# Mutating a minibinder against a NifX family protein

The target was a putative Fe-Mo cluster-binding NifX family protein from Acetobacteroides, possibly a single domain of it.

Target sequence: MVLGMATSQNSVSAPIDMHFGRCSWFCVYDTGTGEVGFVKNTFTSSNDSAGVQVVEMLEKLGVTVVVAGRFGNRVVDMLKGKGIQLIVVSKEKSVEDIINRTKQSKEL

Starting minibinder sequence: QIIPDYKKFLMRLRVYDKIADRYETLDVYFDKKDHSYDVYVDGDLVHWAKTKSGLLFFLFLFDEVEIIQ

Here is the predicted structure of the unmutated complex.
Amino acid sequence: MVLGMATSQNSVSAPIDMHFGRCSWFCVYDTGTGEVGFVKNTFTSSNDSAGVQVVEMLEKLGVTVVVAGRFGNRVVDMLKGKGIQLIVVSKEKSVEDIINRTKQSKEL
Amino acid sequence: QIIPDYKKFLMRLRVYDKIADRYETLDVYFDKKDHSYDVYVDGDLVHWAKTKSGLLFFLFLFDEVEIIQ
């Protein structure tokens, strides 16, 4: 499972961003390998297609689950069509909180 | 309700999120059209998964989970 987590900074301590398509960074976390990487969102200035372009980028990176504070309806439909799952989390959660929880679920 | 007919209600859960220090109520549906498990909070979609394993992964993000309906 490969998580694509929206964030405003390239740090695991950063909060999950409320905006999937316009956040500055994505944290890409492979739960199988434990690898953590950051990808800059180059589509932040796109008109109303930023979310679509982001989904296509994340799909090419092998992302199977996306995490953000909010998703637009068009993005939800596209994710379902591509078989990419979504998770909405509260802004109290950081990237690291999600990573730590996935590690705990594997040990249980 | 506004939930389409092709979405079948499965269960209602009460969950606790220790980080947010908040209880939430989740409504879980099976979408017969997409063959997915769709999860709502207050009418807003917060998760969907193709499999029960995907749904269980989402539920593991909470510290407590209780079926209430």

All structures and binding effects here were predicted by computation, and none was measured in an experiment.

## Round 1: W48V

W48V, in the binder's fourth strand, was predicted to be beneficial. Trp48 had spread across the target's Lys80 and the stretch from Gly83 to Leu86. Valine touched only Lys80 and Leu86, but added a backbone hydrogen bond to Leu86. The binder's Ala49 and Lys50 gained contacts with target Gln85 and Lys80, respectively, while its Ser36 lost a hydrogen bond to Lys80. A compact, β-branched residue probably helped the two strands pair. This variant became the incumbent, the design to beat.

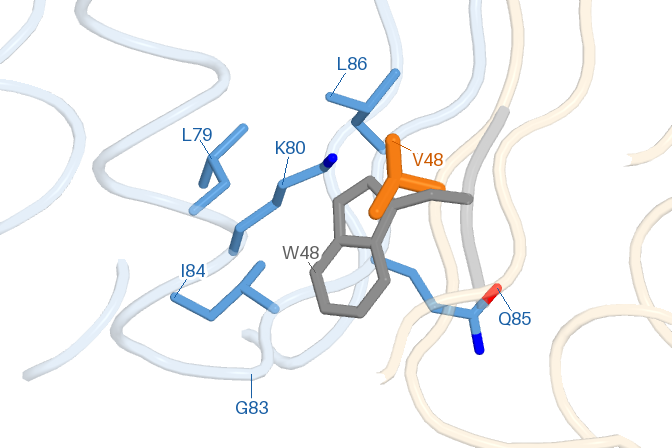
W48V near target Lys80, Gln85 and Leu86, with the old side chain gray, the new one orange and target residues blue. The close-ups each come from a single predicted structure, whose polar contacts are dashed; the text follows the consensus of the predictions, so the two can differ.

## Round 2: V48A, F58K and L61M

Together, V48A, F58K and L61M were predicted to be strongly deleterious, and no reliable bound structure emerged. In the incumbent, Phe58 and Leu61 of the binder's helix both rested on the target's Ile87. Lysine put a charge into that hydrophobic patch, methionine added flexibility, and alanine shortened the side chain facing target Leu86. Any of these could have contributed.

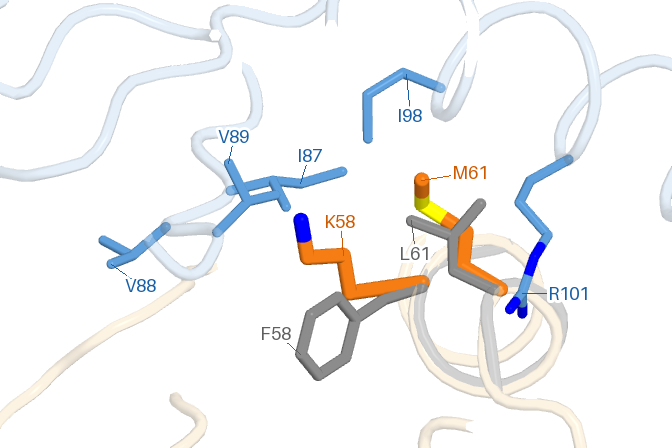
L61M and F58K overlaid on the incumbent's pose, near target Ile87, Ile98 and Arg101.

## Round 3: F57I and L61A

The variant carrying F57I and L61A was expected to be a much weaker binder. The binder's Phe57 had covered target Met1, Ile87 and Thr102, and its Leu61 had lain against Ile87 and Arg101. Both replacements were smaller and plausibly left this patch underfilled, although the model was too uncertain to show it.

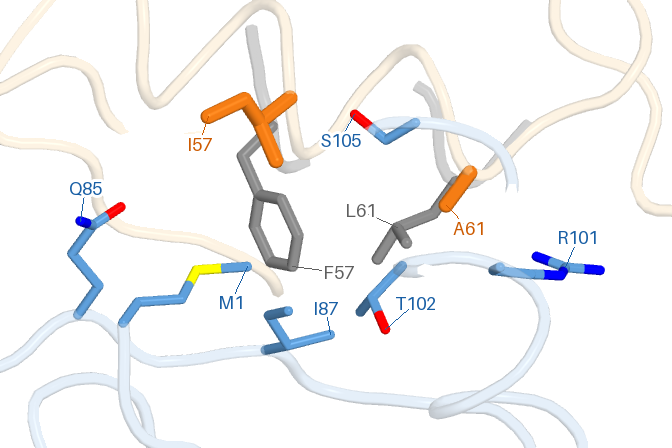
F57I and L61A near target Met1, Ile87, Arg101 and Thr102.

## Round 4: H47R and D63E

H47R with D63E was predicted to be highly deleterious. On the binder's fourth strand, His47 had touched target Gln85 and hydrogen-bonded to the backbone of Leu86. On its fifth, Asp63 had formed a salt bridge with target Arg101. Arginine may have been too long for the strand junction, or glutamate may have misplaced the negative charge. The complex could not be modelled with confidence.

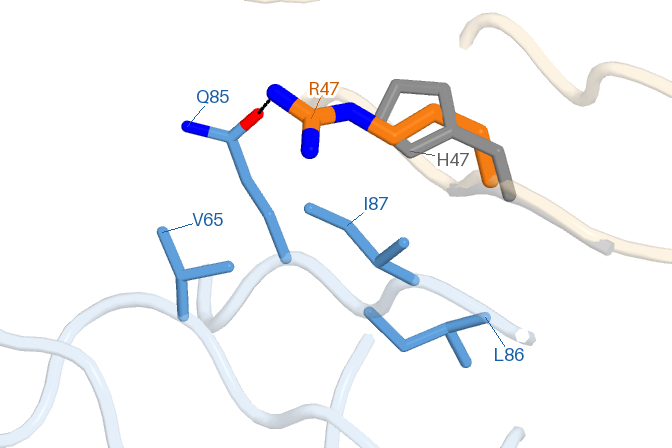
H47R near target Gln85, Leu86 and Ile87.

## Round 5: R22T, D34N and L61E

A far weaker binder was expected from R22T, D34N and L61E. The first two removed charges that had paired binder Arg22 with target Glu92 and binder Asp34 with target Lys80. The third placed a carboxylate where leucine had met the target's Ile87, a potentially costly site to bury one despite nearby Arg101. No dependable binding arrangement was found.

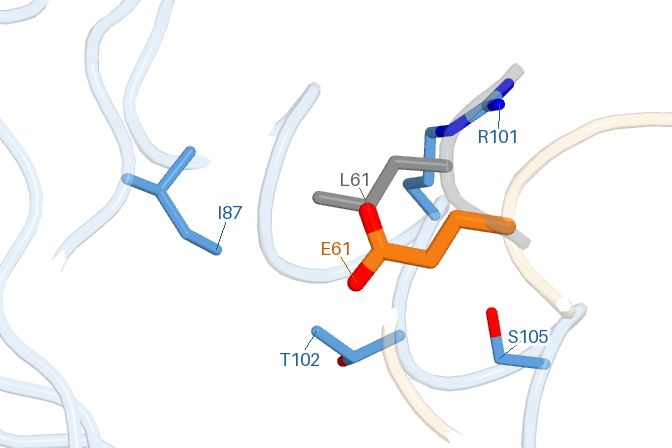
L61E near target Ile87, Arg101 and Thr102.

## Round 6: V48L and F60W

V48L and F60W were predicted to be deleterious as a pair. The binder's Leu48 kept valine's contacts, and Trp60 on its helix reached target Leu108 as well as Ser105. However, binder Ala49 lost touch with target Gln85, and binder Lys50 with target Lys80. These contacts had arrived with Val48, so leucine may have disturbed the strand's fit, though the tryptophan could also have been responsible.

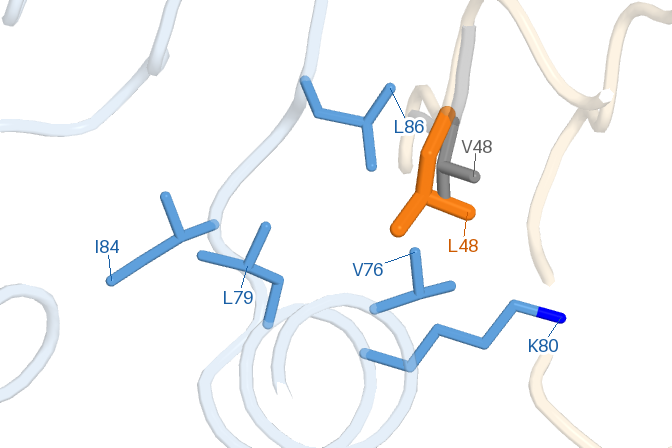
V48L near target Val76, Lys80 and Leu86.

## Round 7: F57I and F60Y

Combining F57I with F60Y gave what was expected to be a much weaker binder, with no settled position on the target. Isoleucine again replaced the binder ring that had covered target Met1, Ile87 and Thr102, while tyrosine added a hydroxyl near target Ser105. The resemblance to round 3 suggested that the ring at position 57 mattered, but F57I was never tested alone.

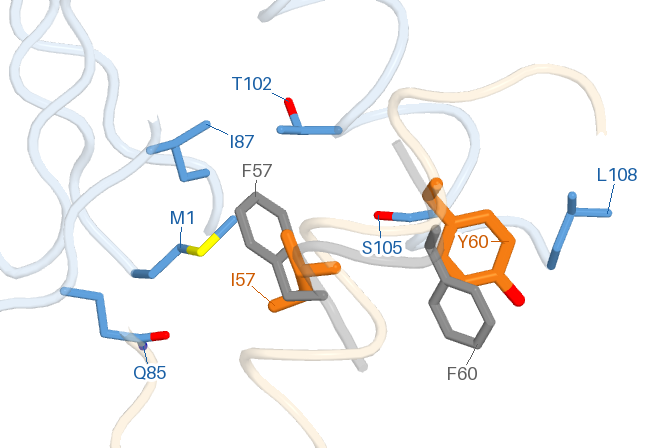
F57I and F60Y near target Met1, Ile87, Thr102 and Ser105.

## Round 8: D17I, D31N and K50D

D17I, D31N and K50D were together predicted to be severely deleterious. The binder's Asp17 had formed salt bridges with target Lys93 and Arg101, and its Asp31 with target Lys80. Its Lys50, in a loop, had touched target Gly83 and hydrogen-bonded to the backbone of Lys80. The modelled binding became unreliable, perhaps because acids were removed from both ends of the interface and aspartate could not stand in for lysine as a hydrogen-bond donor.

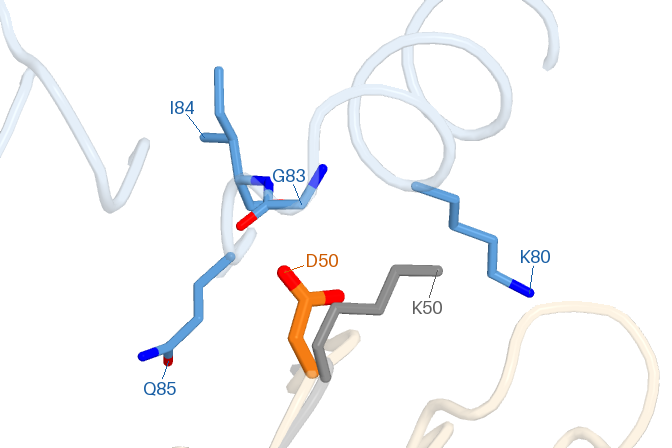
K50D overlaid on the incumbent's pose, near target Lys80, Gly83 and Gln85.

## Round 9: I19L, G54D and F57Y

With I19L, G54D and F57Y, the design was expected to be a far weaker binder. Its loop residue Ile19 had leaned on target Lys93 and Asp97, and Gly54 in its helix had only grazed target Gln85. Leucine was a conservative swap, but Asp54 added bulk and charge, and Tyr57 brought a hydroxyl to the largely nonpolar patch around target Ile87. These were possible explanations only, since no trustworthy complex was obtained.

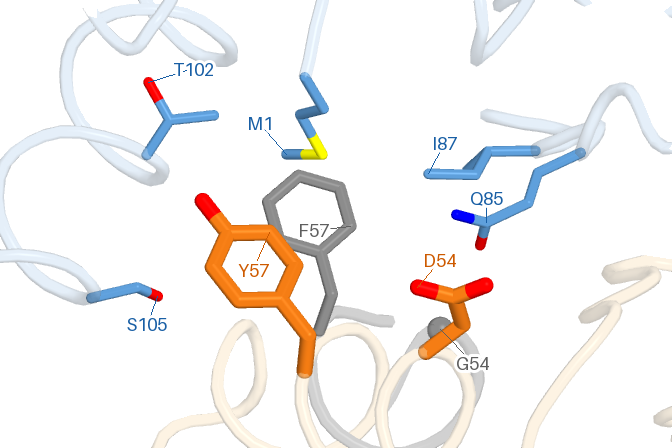
F57Y and G54D near target Met1, Gln85, Ile87 and Thr102.

## Round 10: D38M, V46L and F58L

The set D38M, V46L and F58L was predicted to be strongly deleterious and left the binder's placement unresolved. Methionine could not preserve the salt bridge from binder Asp38 to target Lys80. The binder's Val46 had paired with target Val88 through the backbone and packed against it, a role that may favor a β-branched residue. Leu58 also offered target Ile87 less surface than phenylalanine had.

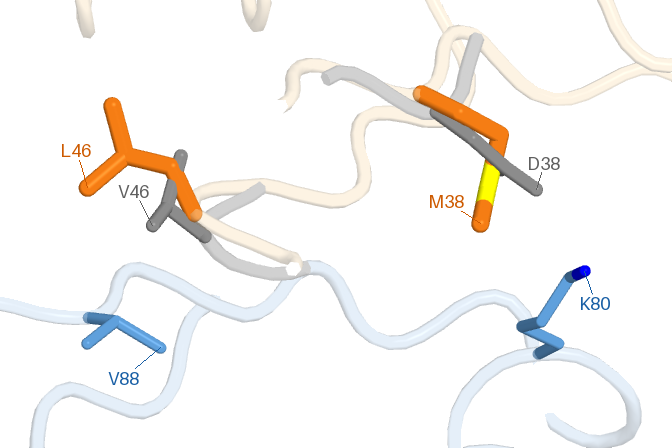
V46L and D38M near target Val88 and Lys80.

## Round 11: A49L

On its own, A49L was predicted to be neutral, so the incumbent stayed. The longer side chain on the binder's fourth strand reached target Ile87 as well as Gln85. Binder His47 gained a hydrogen bond to the backbone of target Val88, but binder Val46 lost its own, and the salt bridge from binder Arg22 to target Glu92 disappeared. Gains and losses apparently cancelled.

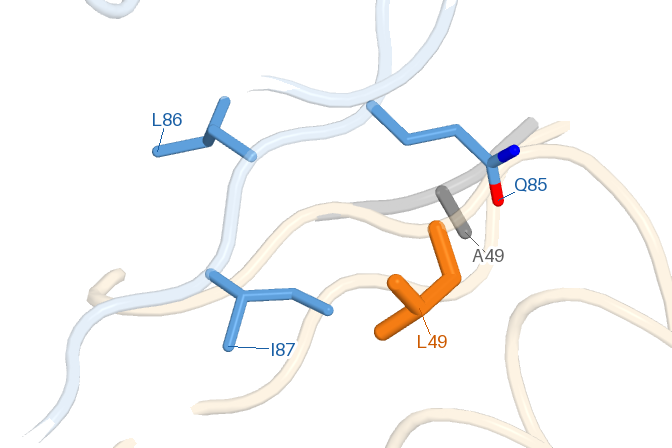
A49L near target Gln85, Leu86 and Ile87.

## Round 12: L61R and D63A

L61R plus D63A was expected to yield a much weaker binder. Both binder positions had contacted the target's Arg101, with Leu61 also covering Ile87. The mutations set a positive charge beside that arginine and removed its acidic partner. Repulsion and poorer hydrophobic packing could explain why no convincing complex was predicted.

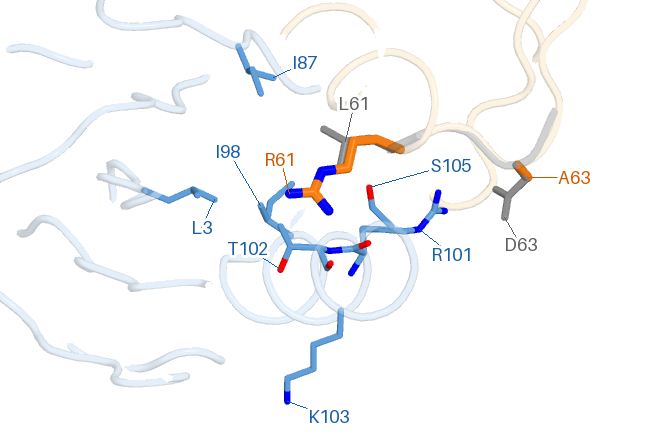
L61R and D63A overlaid on the incumbent's pose, near target Ile87, Ile98 and Arg101.

## Round 13: V48F, G54S and L61W

The net effect of V48F, G54S and L61W was predicted to be neutral, and they were not adopted. The binder's Phe48 touched more of the target, including Leu79 and Ile84, but lost the backbone hydrogen bond to Leu86. Its Trp61 kept leucine's contacts and added target Ile98, while its Ser54 still only brushed target Gln85. Large rings could thus be accommodated, with extra packing perhaps offsetting poorer strand pairing.

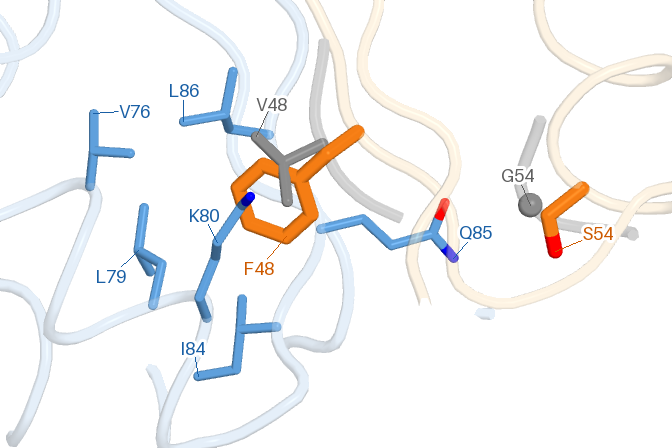
V48F and G54S near target Leu79, Lys80, Gln85 and Leu86.

## Round 14: D17S and S36A

D17S and S36A were jointly predicted to be highly deleterious, leaving no credible bound model. The binder's Ser36 had made only marginal contact with target Lys80, whereas Asp17, on its first strand, had paired with target Lys93 and Arg101. Losing that charge was the likelier cause, although an effect of alanine on the binder's sheet could not be excluded.

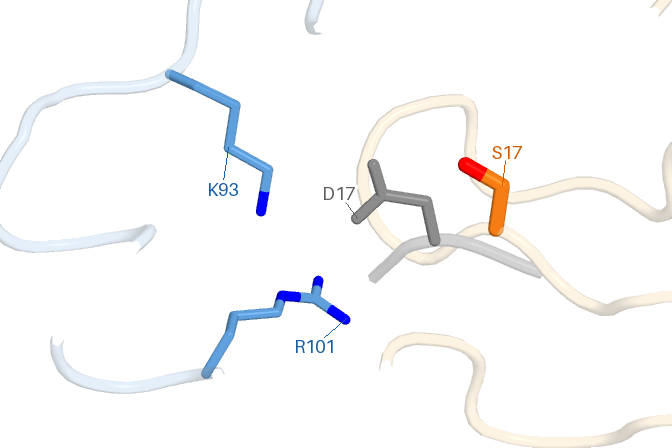
D17S near target Lys93 and Arg101.

## Round 15: D17N, D31A and L61F

A much weaker binder was expected when D17N, D31A and L61F were combined, and its position on the target was uncertain. Asparagine kept the shape of binder Asp17 but not its charge, and alanine removed binder Asp31's salt bridge to target Lys80. Since position 61 had accepted tryptophan in round 13, the missing acids seemed a better explanation than the new ring beside target Ile87.

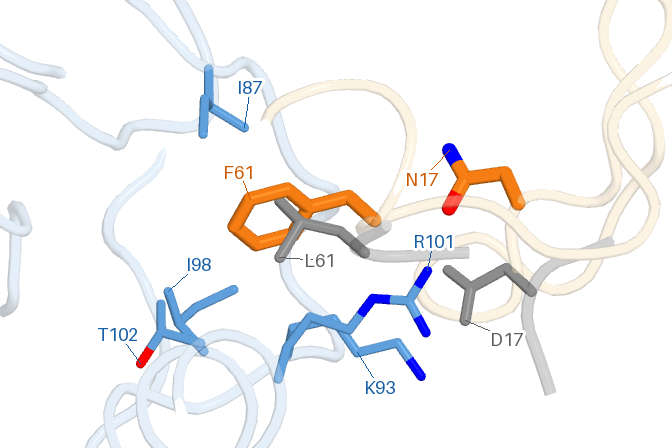
L61F and D17N near target Ile87, Lys93 and Arg101.

## Round 16: I19P, H47A and F60N

I19P, H47A and F60N were predicted to be beneficial together, and all were carried into a new incumbent. The binder's Pro19 touched target Glu92 instead of Lys93 and Asp97, and its Asp17 gained a hydrogen bond to target Ser90. Binder Asn60 stayed against target Ser105 and added a backbone hydrogen bond to Arg101, suggesting that this spot suited a small polar residue. Binder Ala47 gave up histidine's hydrogen bond to target Leu86, and binder Lys50 lost its hold on target Lys80. The gain could not be assigned to any one mutation.

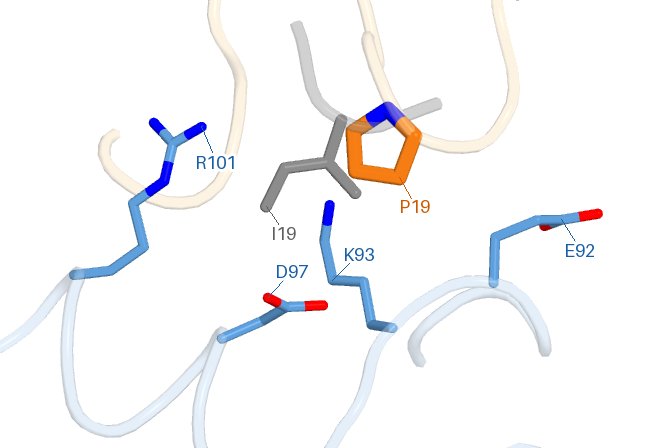
I19P near target Glu92, Lys93, Asp97 and Arg101.

## Round 17: P19D and A49L

Adding P19D and A49L produced what was expected to be a stronger binder, which became the incumbent. In the binder's loop, Asp19 exchanged proline's contact with target Glu92 for a salt bridge to Lys93, despite lying near the like-charged Asp97. Binder Leu49 again reached target Ile87 as well as Gln85. A49L had been neutral in round 11, which pointed toward the new salt bridge, but leucine might have fitted better now that its neighbor at position 47 was alanine.

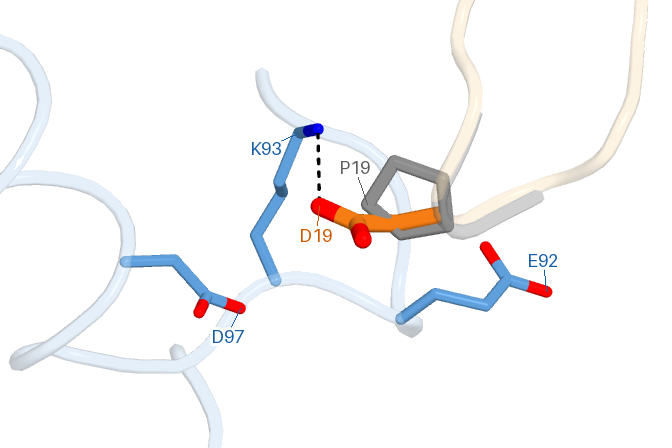
P19D near target Glu92, Lys93 and Asp97.

## Round 18: R22Y and S53M

The pair R22Y and S53M was predicted to be deleterious. The binder's Arg22 had only skimmed target Ser90, and neither Tyr22 nor Met53 made lasting contact with the target. Elsewhere, binder Asp17 and Asp19 gained salt bridges to target Arg101, but Asp17 lost its hydrogen bond to target Ser90, and binder Val46 no longer packed against target Val88. These mixed changes did not clearly explain the result.

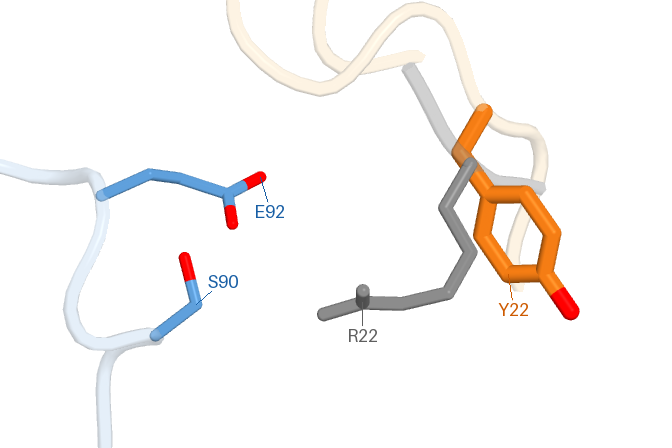
R22Y near target Ser90 and Glu92.

## Round 19: D34Q, A47F and F62K

D34Q, A47F and F62K were expected to make a far weaker binder, and no well-defined complex emerged. Glutamine removed the charge that had paired binder Asp34 with target Lys80. The binder's Ala47 had sat lightly against target Leu86 and Ile87, where a ring may have crowded the strands. Lysine replaced binder Phe62, a loop residue on the fringe of target Arg101, and could have been repelled by it.

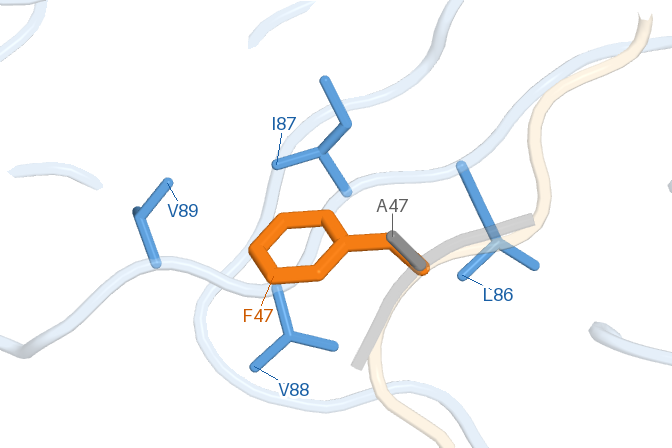
A47F overlaid on the incumbent's pose, near target Leu86, Ile87 and Val88.

## The final design

The best design came from round 17 and differed from the start by I19D, H47A, W48V, A49L and F60N. It was expected to be a much stronger binder than the starting sequence, and its interface was modelled with confidence.

Final sequence: QIIPDYKKFLMRLRVYDKDADRYETLDVYFDKKDHSYDVYVDGDLVAVLKTKSGLLFFLNLFDEVEIIQ

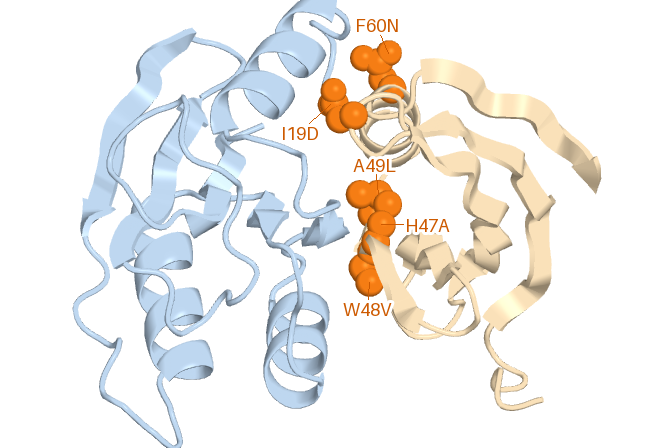
The final complex, with the target pale blue, the binder pale orange and the side chains that differ from the start as orange spheres.

## What this target wants from a binder

The predictions favored a binder strand paired with the target's strand, with binder Val46 opposite target Val88 and binder Val48 opposite target Leu86. Valine at 48 was the only mutation predicted to help by itself. The best design also had a small residue at 47 and leucine at 49.

Alongside that strand, the predictions favored hydrophobic cover over target Ile87 and its neighbors, supplied by binder Phe57, Phe58 and Leu61. Asparagine at binder position 60 provided hydrogen bonds to target Arg101 and Ser105.

Around this core, acidic binder residues met the target's positive charges: Asp31, Asp34 and Asp38 at Lys80, Asp17 and Asp19 at Lys93, and Asp63 at Arg101.

The predictions argued against neutralizing those acids, shrinking or charging the hydrophobic residues at 57, 58 and 61, and placing arginine or phenylalanine at 47. Those warnings all came from mutations made in combination, so each is less certain than the overall pattern.